# Minibinder design notes: SKP1-like protein

The target is an SKP1-like protein from *Eleusine coracana* subsp. *coracana*.

Target sequence: MAAAEESGVGGNNGAARMVTLISSDNARFEVDEAAASLLPTVHRVMIEGGGGDGIPLPEVDAVTLSKVLEYCIKHAPGDGGAAAVDRRELEVFDMEFVNIDQSMLCSLANAAYHLDVKGLVEITCQKVADMMTGKSPEQLRRIFCLPDPTPEEQAELDLVRQQNSWAFE

Starting binder sequence: SLFLRLLEFFELQDFVQNPDDDPEYDDFFEELARSIEEIEEEAEGEDLEAAEKSQIQFIIRALKYAVKDLVEEFRRRRDDDDDD

Predicted starting complex, target first:
Amino acid sequence: MAAAEESGVGGNNGAARMVTLISSDNARFEVDEAAASLLPTVHRVMIEGGGGDGIPLPEVDAVTLSKVLEYCIKHAPGDGGAAAVDRRELEVFDMEFVNIDQSMLCSLANAAYHLDVKGLVEITCQKVADMMTGKSPEQLRRIFCLPDPTPEEQAELDLVRQQNSWAFE
Amino acid sequence: SLFLRLLEFFELQDFVQNPDDDPEYDDFFEELARSIEEIEEEAEGEDLEAAEKSQIQFIIRALKYAVKDLVEEFRRRRDDDDDD
């Protein structure tokens, strides 16, 4: 009786390859290779033939991962890449995409950095930079979720302000 | 420490919230850029966990965009004033 060998050539027939991503809270997301190409670590695993059981992303929760994938799907290369999608349409999308509450924006920026989603890093970090305008040092600590300085650290910061008061001359 | 360096940057940025056509502000923008370089160097020298490393790299990138925007806004205001 001839043994049937399973062909390993599935997924390479020109059909869209799919990969499953698993969030830190065990939500599962399916993405095609075009969107996955914006996630370098994920894409490398797919190219190497892995990821059949899903690719765990233990540092990104479902809510944040959903937003990351929304960006990747919108920006994914079609048959002509960015030329197939109007650049102005992408710019409008990006402006609305980062018009979100501060907590979600910071989570998204951290995830983009961790997953090395370069375009997403740029638009989120630019939005955070825009939010820094007109903010006091205390407000900036809140934007970045940093703790308050100790009294000793505050005394050093007060000295820094004194030493740089030359700007008021 | 890295944390203190970050807070020092925030104090310096507070000085330049409304830049004018004053040449002293150009020098201060260079000081802000140098402060970011010091933060980067301190972050490389510290033994940070992966999550802390990602957070500090995100912060550094946002600070770089903020300084770039301040410099560009300062230059834009000077160009508009000269043309008007």

Nothing here is measured: the structures come from a prediction model, and each effect is worked out by comparing how that model rates the interface of each design.

## Step 1: E11A and L12I

Two neighbouring mutations go into the binder's first helix: E11A and L12I. Put simply, the pair is predicted to make this binder stick to the target far less tightly. In the starting design, the first baseline, the binder's Glu11 rests against the target's Pro137 and Leu157 and forms a salt bridge with the target's Arg161. Ala11 keeps only a faint touch on Pro137. Position 12 matters little by contact: Leu12 grazes the target's Asn164, and Ile12 grazes Phe168 instead. The binder's Asp14 also loses its own salt bridge with Arg161. A likely reason is that alanine is too short, and has no charge, to do glutamate's work. The baseline is unchanged.

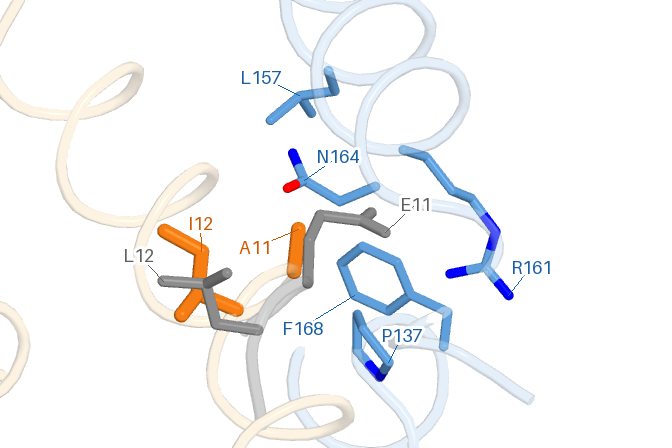
Close-up of E11A and L12I with target residues Pro137, Leu157, Arg161, Asn164 and Phe168; the old side chains are gray, the new ones orange and the target's residues blue. Dashes in these pictures mark polar contacts in a single prediction; only those that persist from model to model count as bonds in the text.

## Step 2: F3Q, F9V and F58A

Three phenylalanines are replaced: F3Q and F9V in helix 1, F58A in helix 3. In this model, the trio appears to leave the binder far worse at binding the target. The binder's Phe58 sits among the target's Cys106, Ala109, Tyr113, Cys125, Val128 and Phe144. Ala58 keeps only Cys106, plus a hydrogen bond from its backbone to Asn110. Phe3 touches the target's Leu146, Pro147 and Glu153; Gln3 keeps Pro147 alone and hydrogen-bonds to its backbone. Phe9 had a slight contact with Met132, and Val9 has none. The loss of large, greasy rings probably hurts, though the three mutations cannot be told apart. The baseline stays.

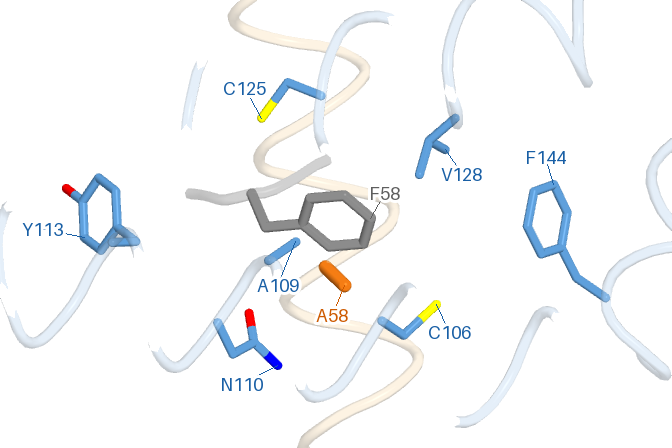
Close-up of F58A with target residues Cys106, Ala109, Asn110, Tyr113, Cys125, Val128 and Phe144.

## Step 3: F15M and Q57K

A change is made to the binder: F15M in helix 1 and Q57K in helix 3. The predicted outcome for binding is an improvement. Met15 lies against the same target residues as Phe15 did, namely Arg161, Asn164 and Phe168, and Lys57 still touches Tyr113 as Gln57 did. Elsewhere, the side chain of the binder's Gln13 gains a hydrogen bond to the backbone of the target's Met132, while Glu8 reaches Leu157 and Leu12 reaches Val160. Against that, Gln55 loses its hydrogen bond to the backbone of the target's Phe144, and Ala62 and Leu63 lose contact with that residue. These gains and losses don't clearly explain the result. Both mutations are carried into the new baseline.

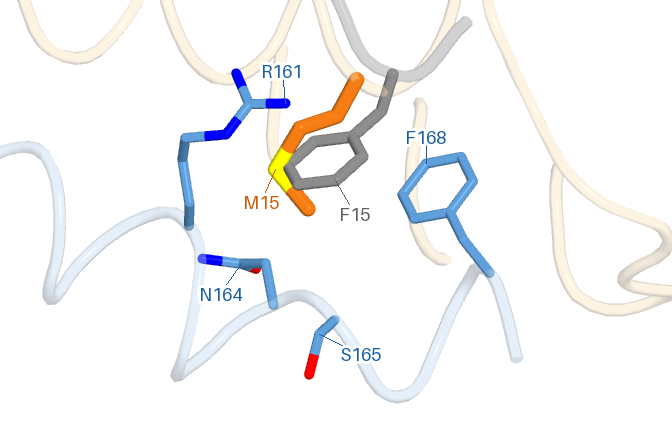
Close-up of F15M with target residues Arg161, Asn164, Ser165 and Phe168.

## Step 4: L4V and F10I

The L4V and F10I variant, with both mutations in helix 1, is set against the baseline, and its predicted binding to the target is found to be far inferior. The binder's Phe10 spans the target's Pro137, Leu140, Arg141, Phe144 and Leu146. Ile10 keeps only Pro137 and Leu140. Val4 holds on to the target's Glu153 but no longer reaches Leu157, and Gln13 loses its hydrogen bond to the backbone of Met132. Both new side chains are smaller than the old ones, so lost greasy contact is a reasonable explanation, with the share of each unknown. The baseline stays.

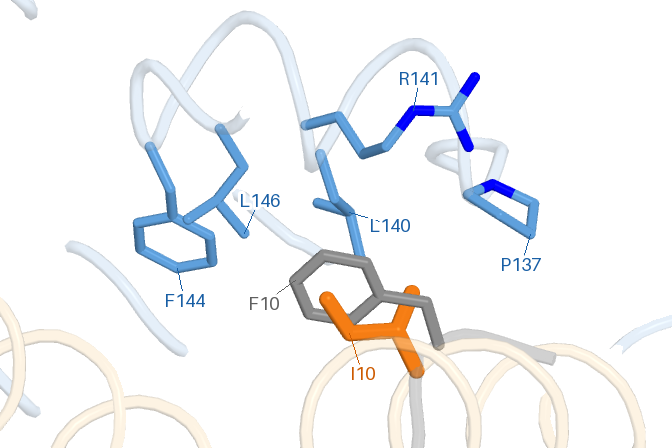
Close-up of F10I with target residues Pro137, Leu140, Arg141, Phe144 and Leu146.

## Step 5: F10L and D21Y

Position 10 changes again, this time as F10L, together with D21Y in the loop after helix 1. Put simply, the pair is predicted to make this binder stick to the target less tightly. Leu10 keeps just one of Phe10's five target neighbours, Leu140. Tyr21 does gain something: it meets the target's Phe168, where Asp21 had no steady contact. Nearby, the binder's Tyr25 trades Phe168 for Trp166. Leucine is greasy but lacks the breadth of a phenylalanine ring, and the new aromatic contact probably doesn't make up for that. The baseline stays.

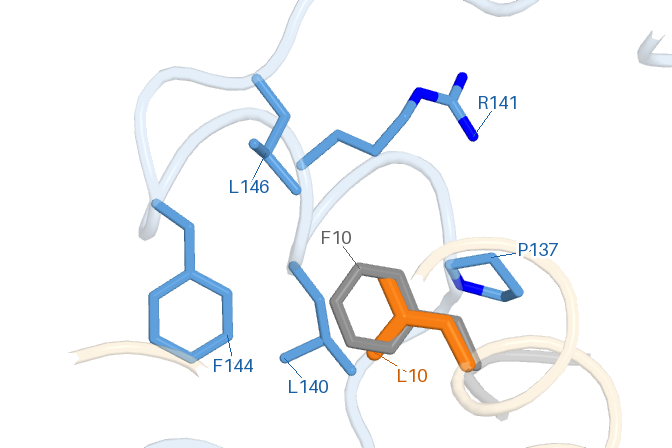
Close-up of F10L with target residues Pro137, Leu140, Arg141, Phe144 and Leu146.

## Step 6: E11H and E31T

The mutations are E11H in helix 1 and E31T in helix 2. In this model, they appear to leave the binder far worse at binding the target. In the baseline, Glu11 touches the target's Pro137, Leu157 and Arg161 and pairs its charge with Arg161, while Glu31 only grazes Asn164. With both changed, the model can't place the binder with confidence, so there are no new contacts to read. Histidine is shorter than glutamate and doesn't carry its negative charge, which may be why it fails to replace it beside Arg161. The baseline stays.

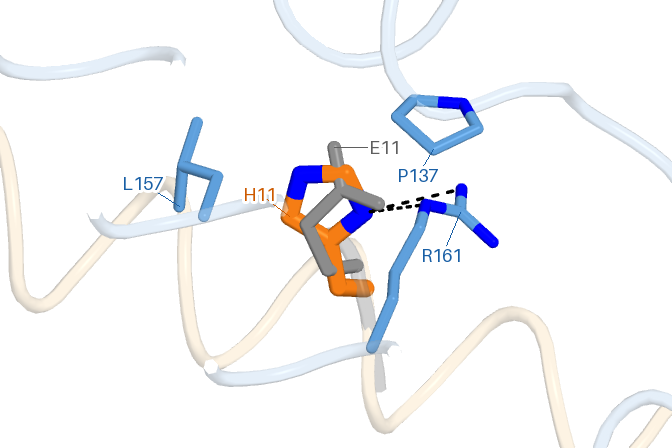
Close-up of E11H with target residues Pro137, Leu157 and Arg161.

## Step 7: Y25W and D69E

A change is made to the binder: Y25W in helix 2 and D69E in helix 3. The predicted outcome for binding is a steep decline. Trp25 leaves the target's Phe168 and settles on Trp166 and Ala167. Glu69 does what Asp69 did: it hydrogen-bonds to the target's Gln126 and sits close to Asp130, which is also negative. Other parts of the interface slip, as Met15 loses Arg161, Phe28 loses Phe168 and Gln13 loses its hydrogen bond to Met132's backbone. Since D69E leaves two like charges together, it offers no obvious benefit, but the contacts don't show which mutation does the damage. The baseline stays.

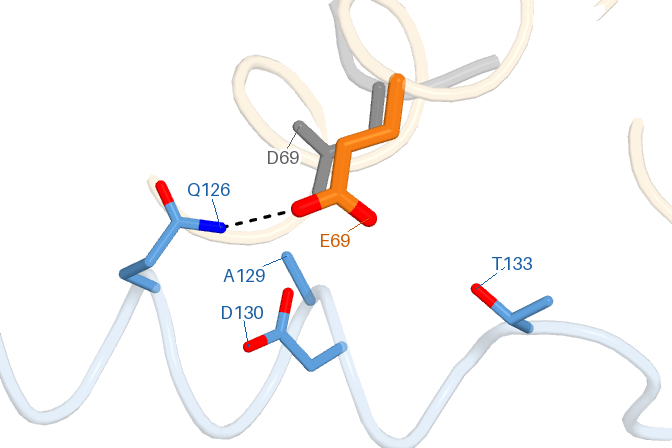
Close-up of D69E with target residues Gln126, Ala129, Asp130 and Thr133.

## Step 8: F28Q and A50R

The F28Q and A50R variant, changed in helix 2 and helix 3, is set against the baseline, and its predicted binding is found to be far inferior. The binder's Phe28 lies against the target's Asn164, Ala167 and Phe168, near the end of the target chain. Ala50 has only a slight contact with the target's Glu59. The variant gets no trustworthy placement, so what Gln28 and Arg50 do is unknown. A polar glutamine is probably a poor stand-in for an aromatic ring beside Phe168, though A50R may contribute too. The baseline stays.

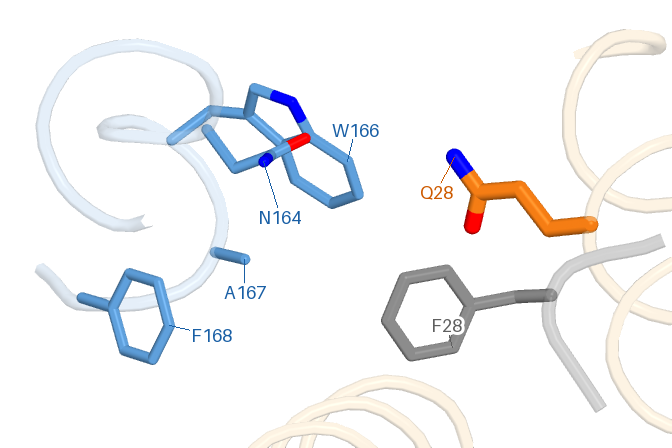
Close-up of F28Q with target residues Asn164, Trp166, Ala167 and Phe168.

## Step 9: E11D, F58A and A66V

Three mutations are combined: E11D in helix 1, with F58A and A66V in helix 3. Put simply, they are predicted to make this binder stick to the target far less tightly. Again the model finds no position for the binder that it trusts. What is given up is clear from the baseline: Glu11's contacts around Arg161, Phe58's place among the target's Cys106, Ala109, Asn110, Val128 and Phe144, and Ala66's fit against Ala129 and Met132. Asp11 keeps the negative charge but is shorter, and Ala58 removes a whole ring. The loss of reach and bulk is a plausible cause, with no way to divide the blame. The baseline stays.

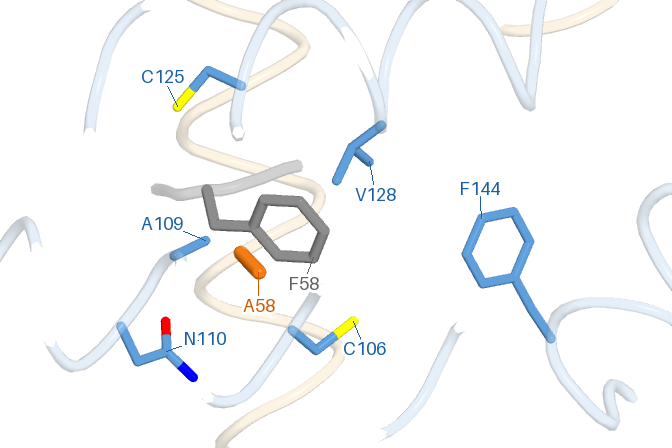
Close-up of F58A with target residues Cys106, Ala109, Asn110, Cys125, Val128 and Phe144.

## Step 10: F3E, E31F and F58M

This step joins F3E in helix 1, E31F in helix 2 and F58M in helix 3. In this model, the three together appear to leave the binder worse at binding the target. Met58 still touches the target's Ala109, Val128 and Phe144 and adds Tyr113, but it gives up Cys106 and Asn110. Glu3 keeps Pro147 and loses Glu153. Phe31 grazes Asn164, just as Glu31 did. Elsewhere, Phe10 loses the target's Arg141. Methionine is greasy and fairly large, so it may fill part of the ring's place but not all of it. The baseline stays.

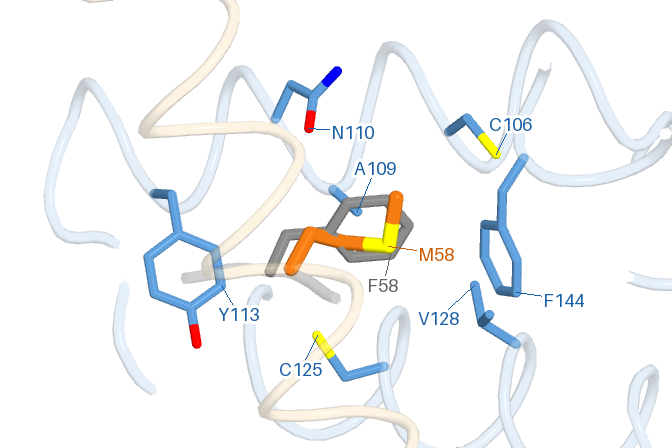
Close-up of F58M with target residues Cys106, Ala109, Asn110, Tyr113, Cys125, Val128 and Phe144.

## Step 11: L6R and L7F

A change is made to the binder: L6R and L7F, side by side in helix 1. The predicted outcome for binding is a severe decline. In the baseline, Leu6 lightly touches the target's Leu146, and Leu7 rests on Arg141, Pro149 and Leu157. The variant has no reliable placement, so the new side chains can't be followed. Putting a charged arginine near the greasy Leu146 is a likely problem, but nothing here separates it from the effect of Phe7. The baseline stays.

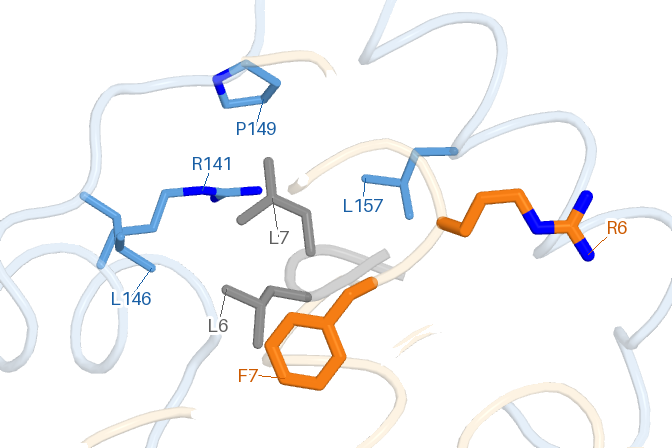
Close-up of L7F and L6R with target residues Arg141, Leu146, Pro149 and Leu157.

## Step 12: L7S and D22R

The L7S and D22R variant, changed in helix 1 and in the loop that follows, is set against the baseline, and its predicted binding is found to be roughly indistinguishable. Ser7 still meets the target's Leu157 but lets go of Arg141 and Pro149. Asp22 only brushed Ala167 and Phe168, whereas the side chain of Arg22 hydrogen-bonds to the backbone of the target's Phe168 and Glu169. The binder's Phe3 also picks up Leu146. The new polar contacts may offset the lost greasy ones. Neither mutation is carried forward.

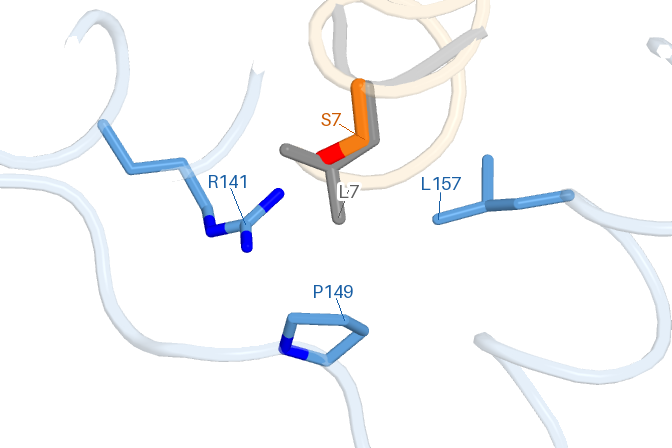
Close-up of L7S with target residues Arg141, Pro149 and Leu157.

## Step 13: E31D and L63F

The mutations are E31D in helix 2 and L63F in helix 3. Put simply, the pair is predicted to make this binder stick to the target far less tightly. The direct contacts hardly change: Phe63 touches the target's Met132 as Leu63 did, and Asp31 merely loses a faint contact with Asn164. Farther along helix 3, Lys57 loses Tyr113 and Tyr65 loses Gln126. The bulkier ring at position 63 may disturb its surroundings, but the contacts alone don't account for so large a drop. The baseline stays.

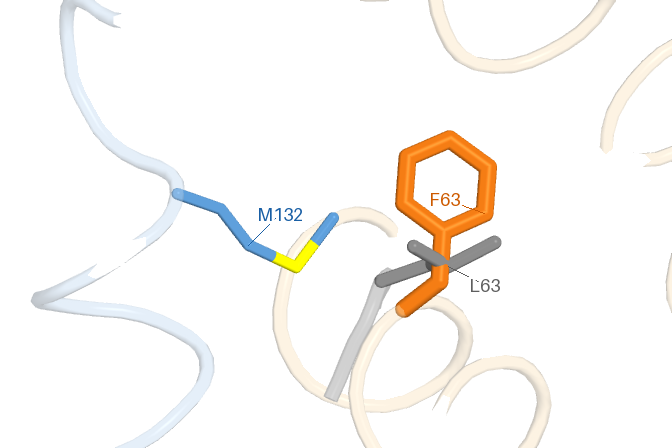
Close-up of L63F with target residue Met132.

## Step 14: Q17N and E46D

Two mutations each shorten a side chain while keeping its chemical character: Q17N near the end of helix 1 and E46D in a loop. In this model, they appear to leave the binder far worse at binding the target. Gln17's side chain hydrogen-bonds to the backbone of the target's Gly134 and Lys135. Asn17 keeps the bond to Lys135 and still touches Gly134, but loses the bond there. Position 46 has no steady target contact before or after. Tyr25 and Phe28 also lose a contact each, with Phe168 and Asn164. Asparagine's shorter reach may matter, yet these losses look small beside the predicted effect. The baseline stays.

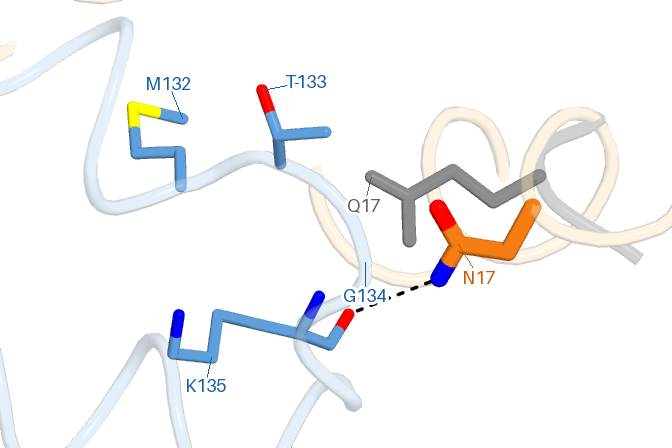
Close-up of Q17N with target residues Met132, Thr133, Gly134 and Lys135.

## Step 15: L7Y, S54V and D69N

A change is made to the binder: L7Y in helix 1, with S54V and D69N in helix 3. The predicted outcome for binding is an improvement. Tyr7 keeps Leu7's contacts with the target's Arg141, Pro149 and Leu157, adds Leu146, and hydrogen-bonds through its side chain to the backbone of Pro147. Val54 turns Ser54's slight touch on Asn110, Tyr113 and His114 into firm contact. Asn69 hydrogen-bonds to both Gln126 and Asp130. Asparagine is neutral, so it probably sits more easily beside Asp130 than aspartate does, though the three contributions can't be separated. All three mutations join F15M and Q57K in the new baseline.

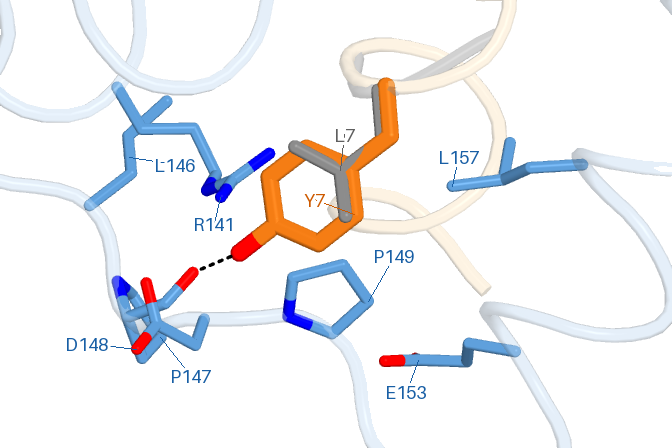
Close-up of L7Y with target residues Arg141, Leu146, Pro147, Asp148, Pro149, Glu153 and Leu157.

## Step 16: E8Q, E31Q and R61K

The E8Q, E31Q and R61K variant, with one mutation in each helix, is set against the baseline, and its predicted binding is found to be about the same. Gln8 keeps the target's Leu157 and Val160. Gln31 gains a hydrogen bond to Asn164. Lys61 holds Arg61's salt bridge with the target's Glu122, along with Tyr113 and Cys125, and adds Val121. In exchange, Asn69 loses its hydrogen bond to Gln126, and Leu12 and Phe28 lose one contact each. Lysine keeps arginine's positive charge, which fits the surviving salt bridge. None of the three is carried forward.

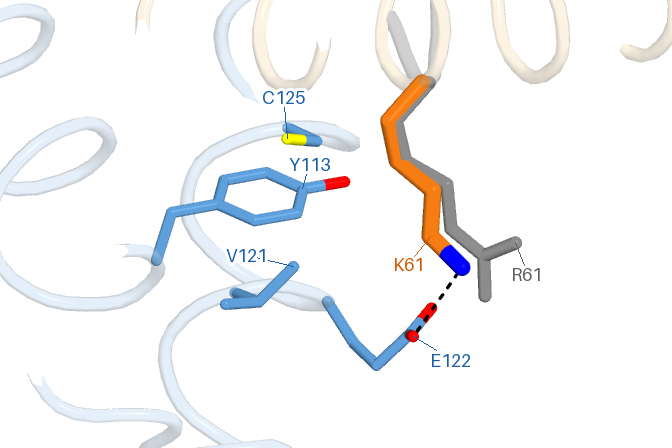
Close-up of R61K with target residues Tyr113, Val121, Glu122 and Cys125.

## Step 17: F3Y, E8N and E11M

Helix 1 takes all three mutations: F3Y, E8N and E11M. Put simply, they are predicted to make this binder stick to the target about as well as before. Tyr3 stays on the target's Leu146 and Pro147. Asn8 only grazes Leu157 and Val160, which Glu8 held firmly. Met11 gives up the salt bridge with Arg161, and with it Pro137 and Leu157, but still lies against Arg161 and adds Val160. Methionine is long and greasy, so its reach may partly make up for the missing charge. The baseline stays.

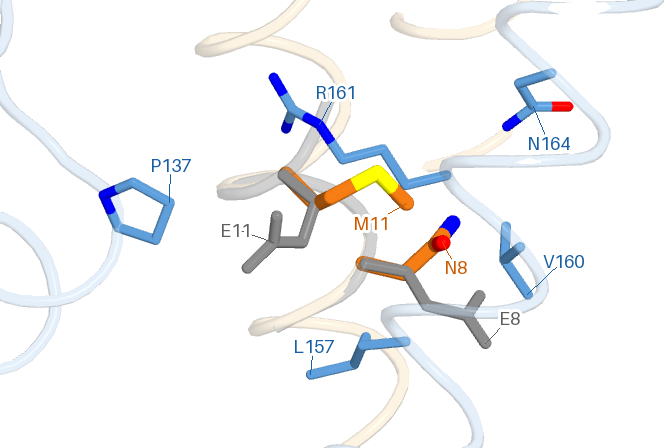
Close-up of E11M and E8N with target residues Pro137, Leu157, Val160, Arg161 and Asn164.

## Step 18: D14W and A62L

The mutations are D14W in helix 1 and A62L in helix 3. In this model, the pair appears to leave the binder far worse at binding the target. Asp14 touches the target's Pro137 and forms a salt bridge with Arg161. Trp14 covers Lys135, Ser136 and Pro137 but has no charge to offer Arg161. Leu62 keeps Ala62's contacts with Val128 and Phe144 and adds Cys125. Meanwhile, Gln17 loses its hydrogen bond to Lys135's backbone, and Lys57 loses its contacts with Tyr113. The lost salt bridge is a likely factor, but A62L could also be to blame. The baseline stays.

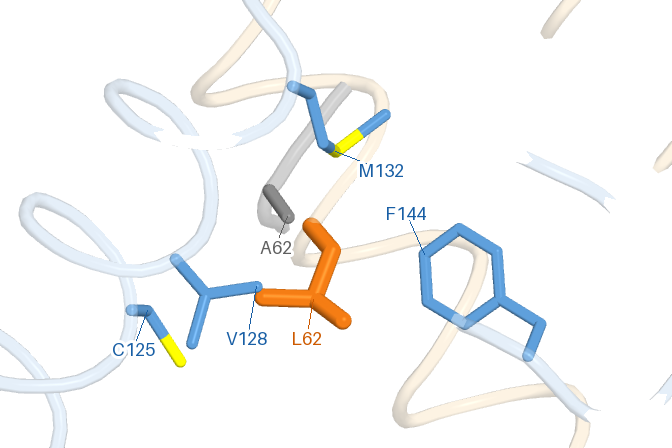
Close-up of A62L with target residues Cys125, Val128, Met132 and Phe144.

## Final design

The baseline from step 15 is the overall best. It carries L7Y, F15M, S54V, Q57K and D69N, and is predicted to bind better than the starting design, with a confidently modelled interface.

Final binder sequence: SLFLRLYEFFELQDMVQNPDDDPEYDDFFEELARSIEEIEEEAEGEDLEAAEKVQIKFIIRALKYAVKNLVEEFRRRRDDDDDD

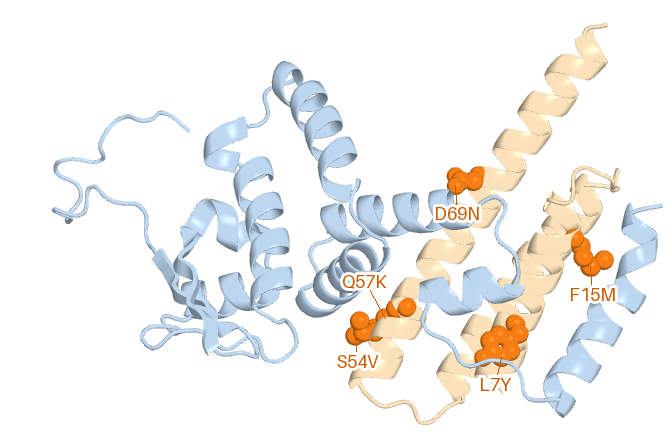
The whole final complex, with the target in pale blue, the binder in pale orange and the side chains that differ from the start as orange spheres.

## What this target wants from a binder

The predictions favor two binder helices, 1 and 3, that bring large greasy side chains to the target, with a few well-placed polar ones around them. Position 58 is best kept as phenylalanine, among the target's Cys106, Ala109, Val128 and Phe144: alanine appears in two much weaker combinations and methionine in a weaker one. Position 10 also favors phenylalanine, since isoleucine and leucine both lose contacts and both come with weaker predictions. At position 3, an aromatic side chain looks safest: tyrosine holds level in its group, while glutamine and glutamate appear in weaker ones.

The target's Arg161 favors acidic partners. Asp14 is worth keeping, though its only test came alongside A62L. At position 11, length seems to count as well as charge: alanine, histidine and aspartate all appear in much weaker combinations, while the long, uncharged methionine holds level in its group.

Near the target's Asp130, the predictions favor a neutral asparagine at position 69 over a negative side chain. Tyrosine at 7 and valine at 54 arrive in the same improved group, so their separate worth is unproven; serine at 7 holds level alongside D22R. Methionine at 15 and lysine at 57 share the same uncertainty. Gln17 is best left at full length, and Phe28 left aromatic.

Some positions look forgiving. Glutamine or asparagine at 8, glutamine at 31 and lysine at 61 all sit in groups predicted to hold level. What to avoid is trimming the large side chains at 10 and 58, and, more tentatively, adding bulk at 62, 63 or 66 or a positive charge at 6. Those last cautions rest on combined mutations, so each deserves a test on its own.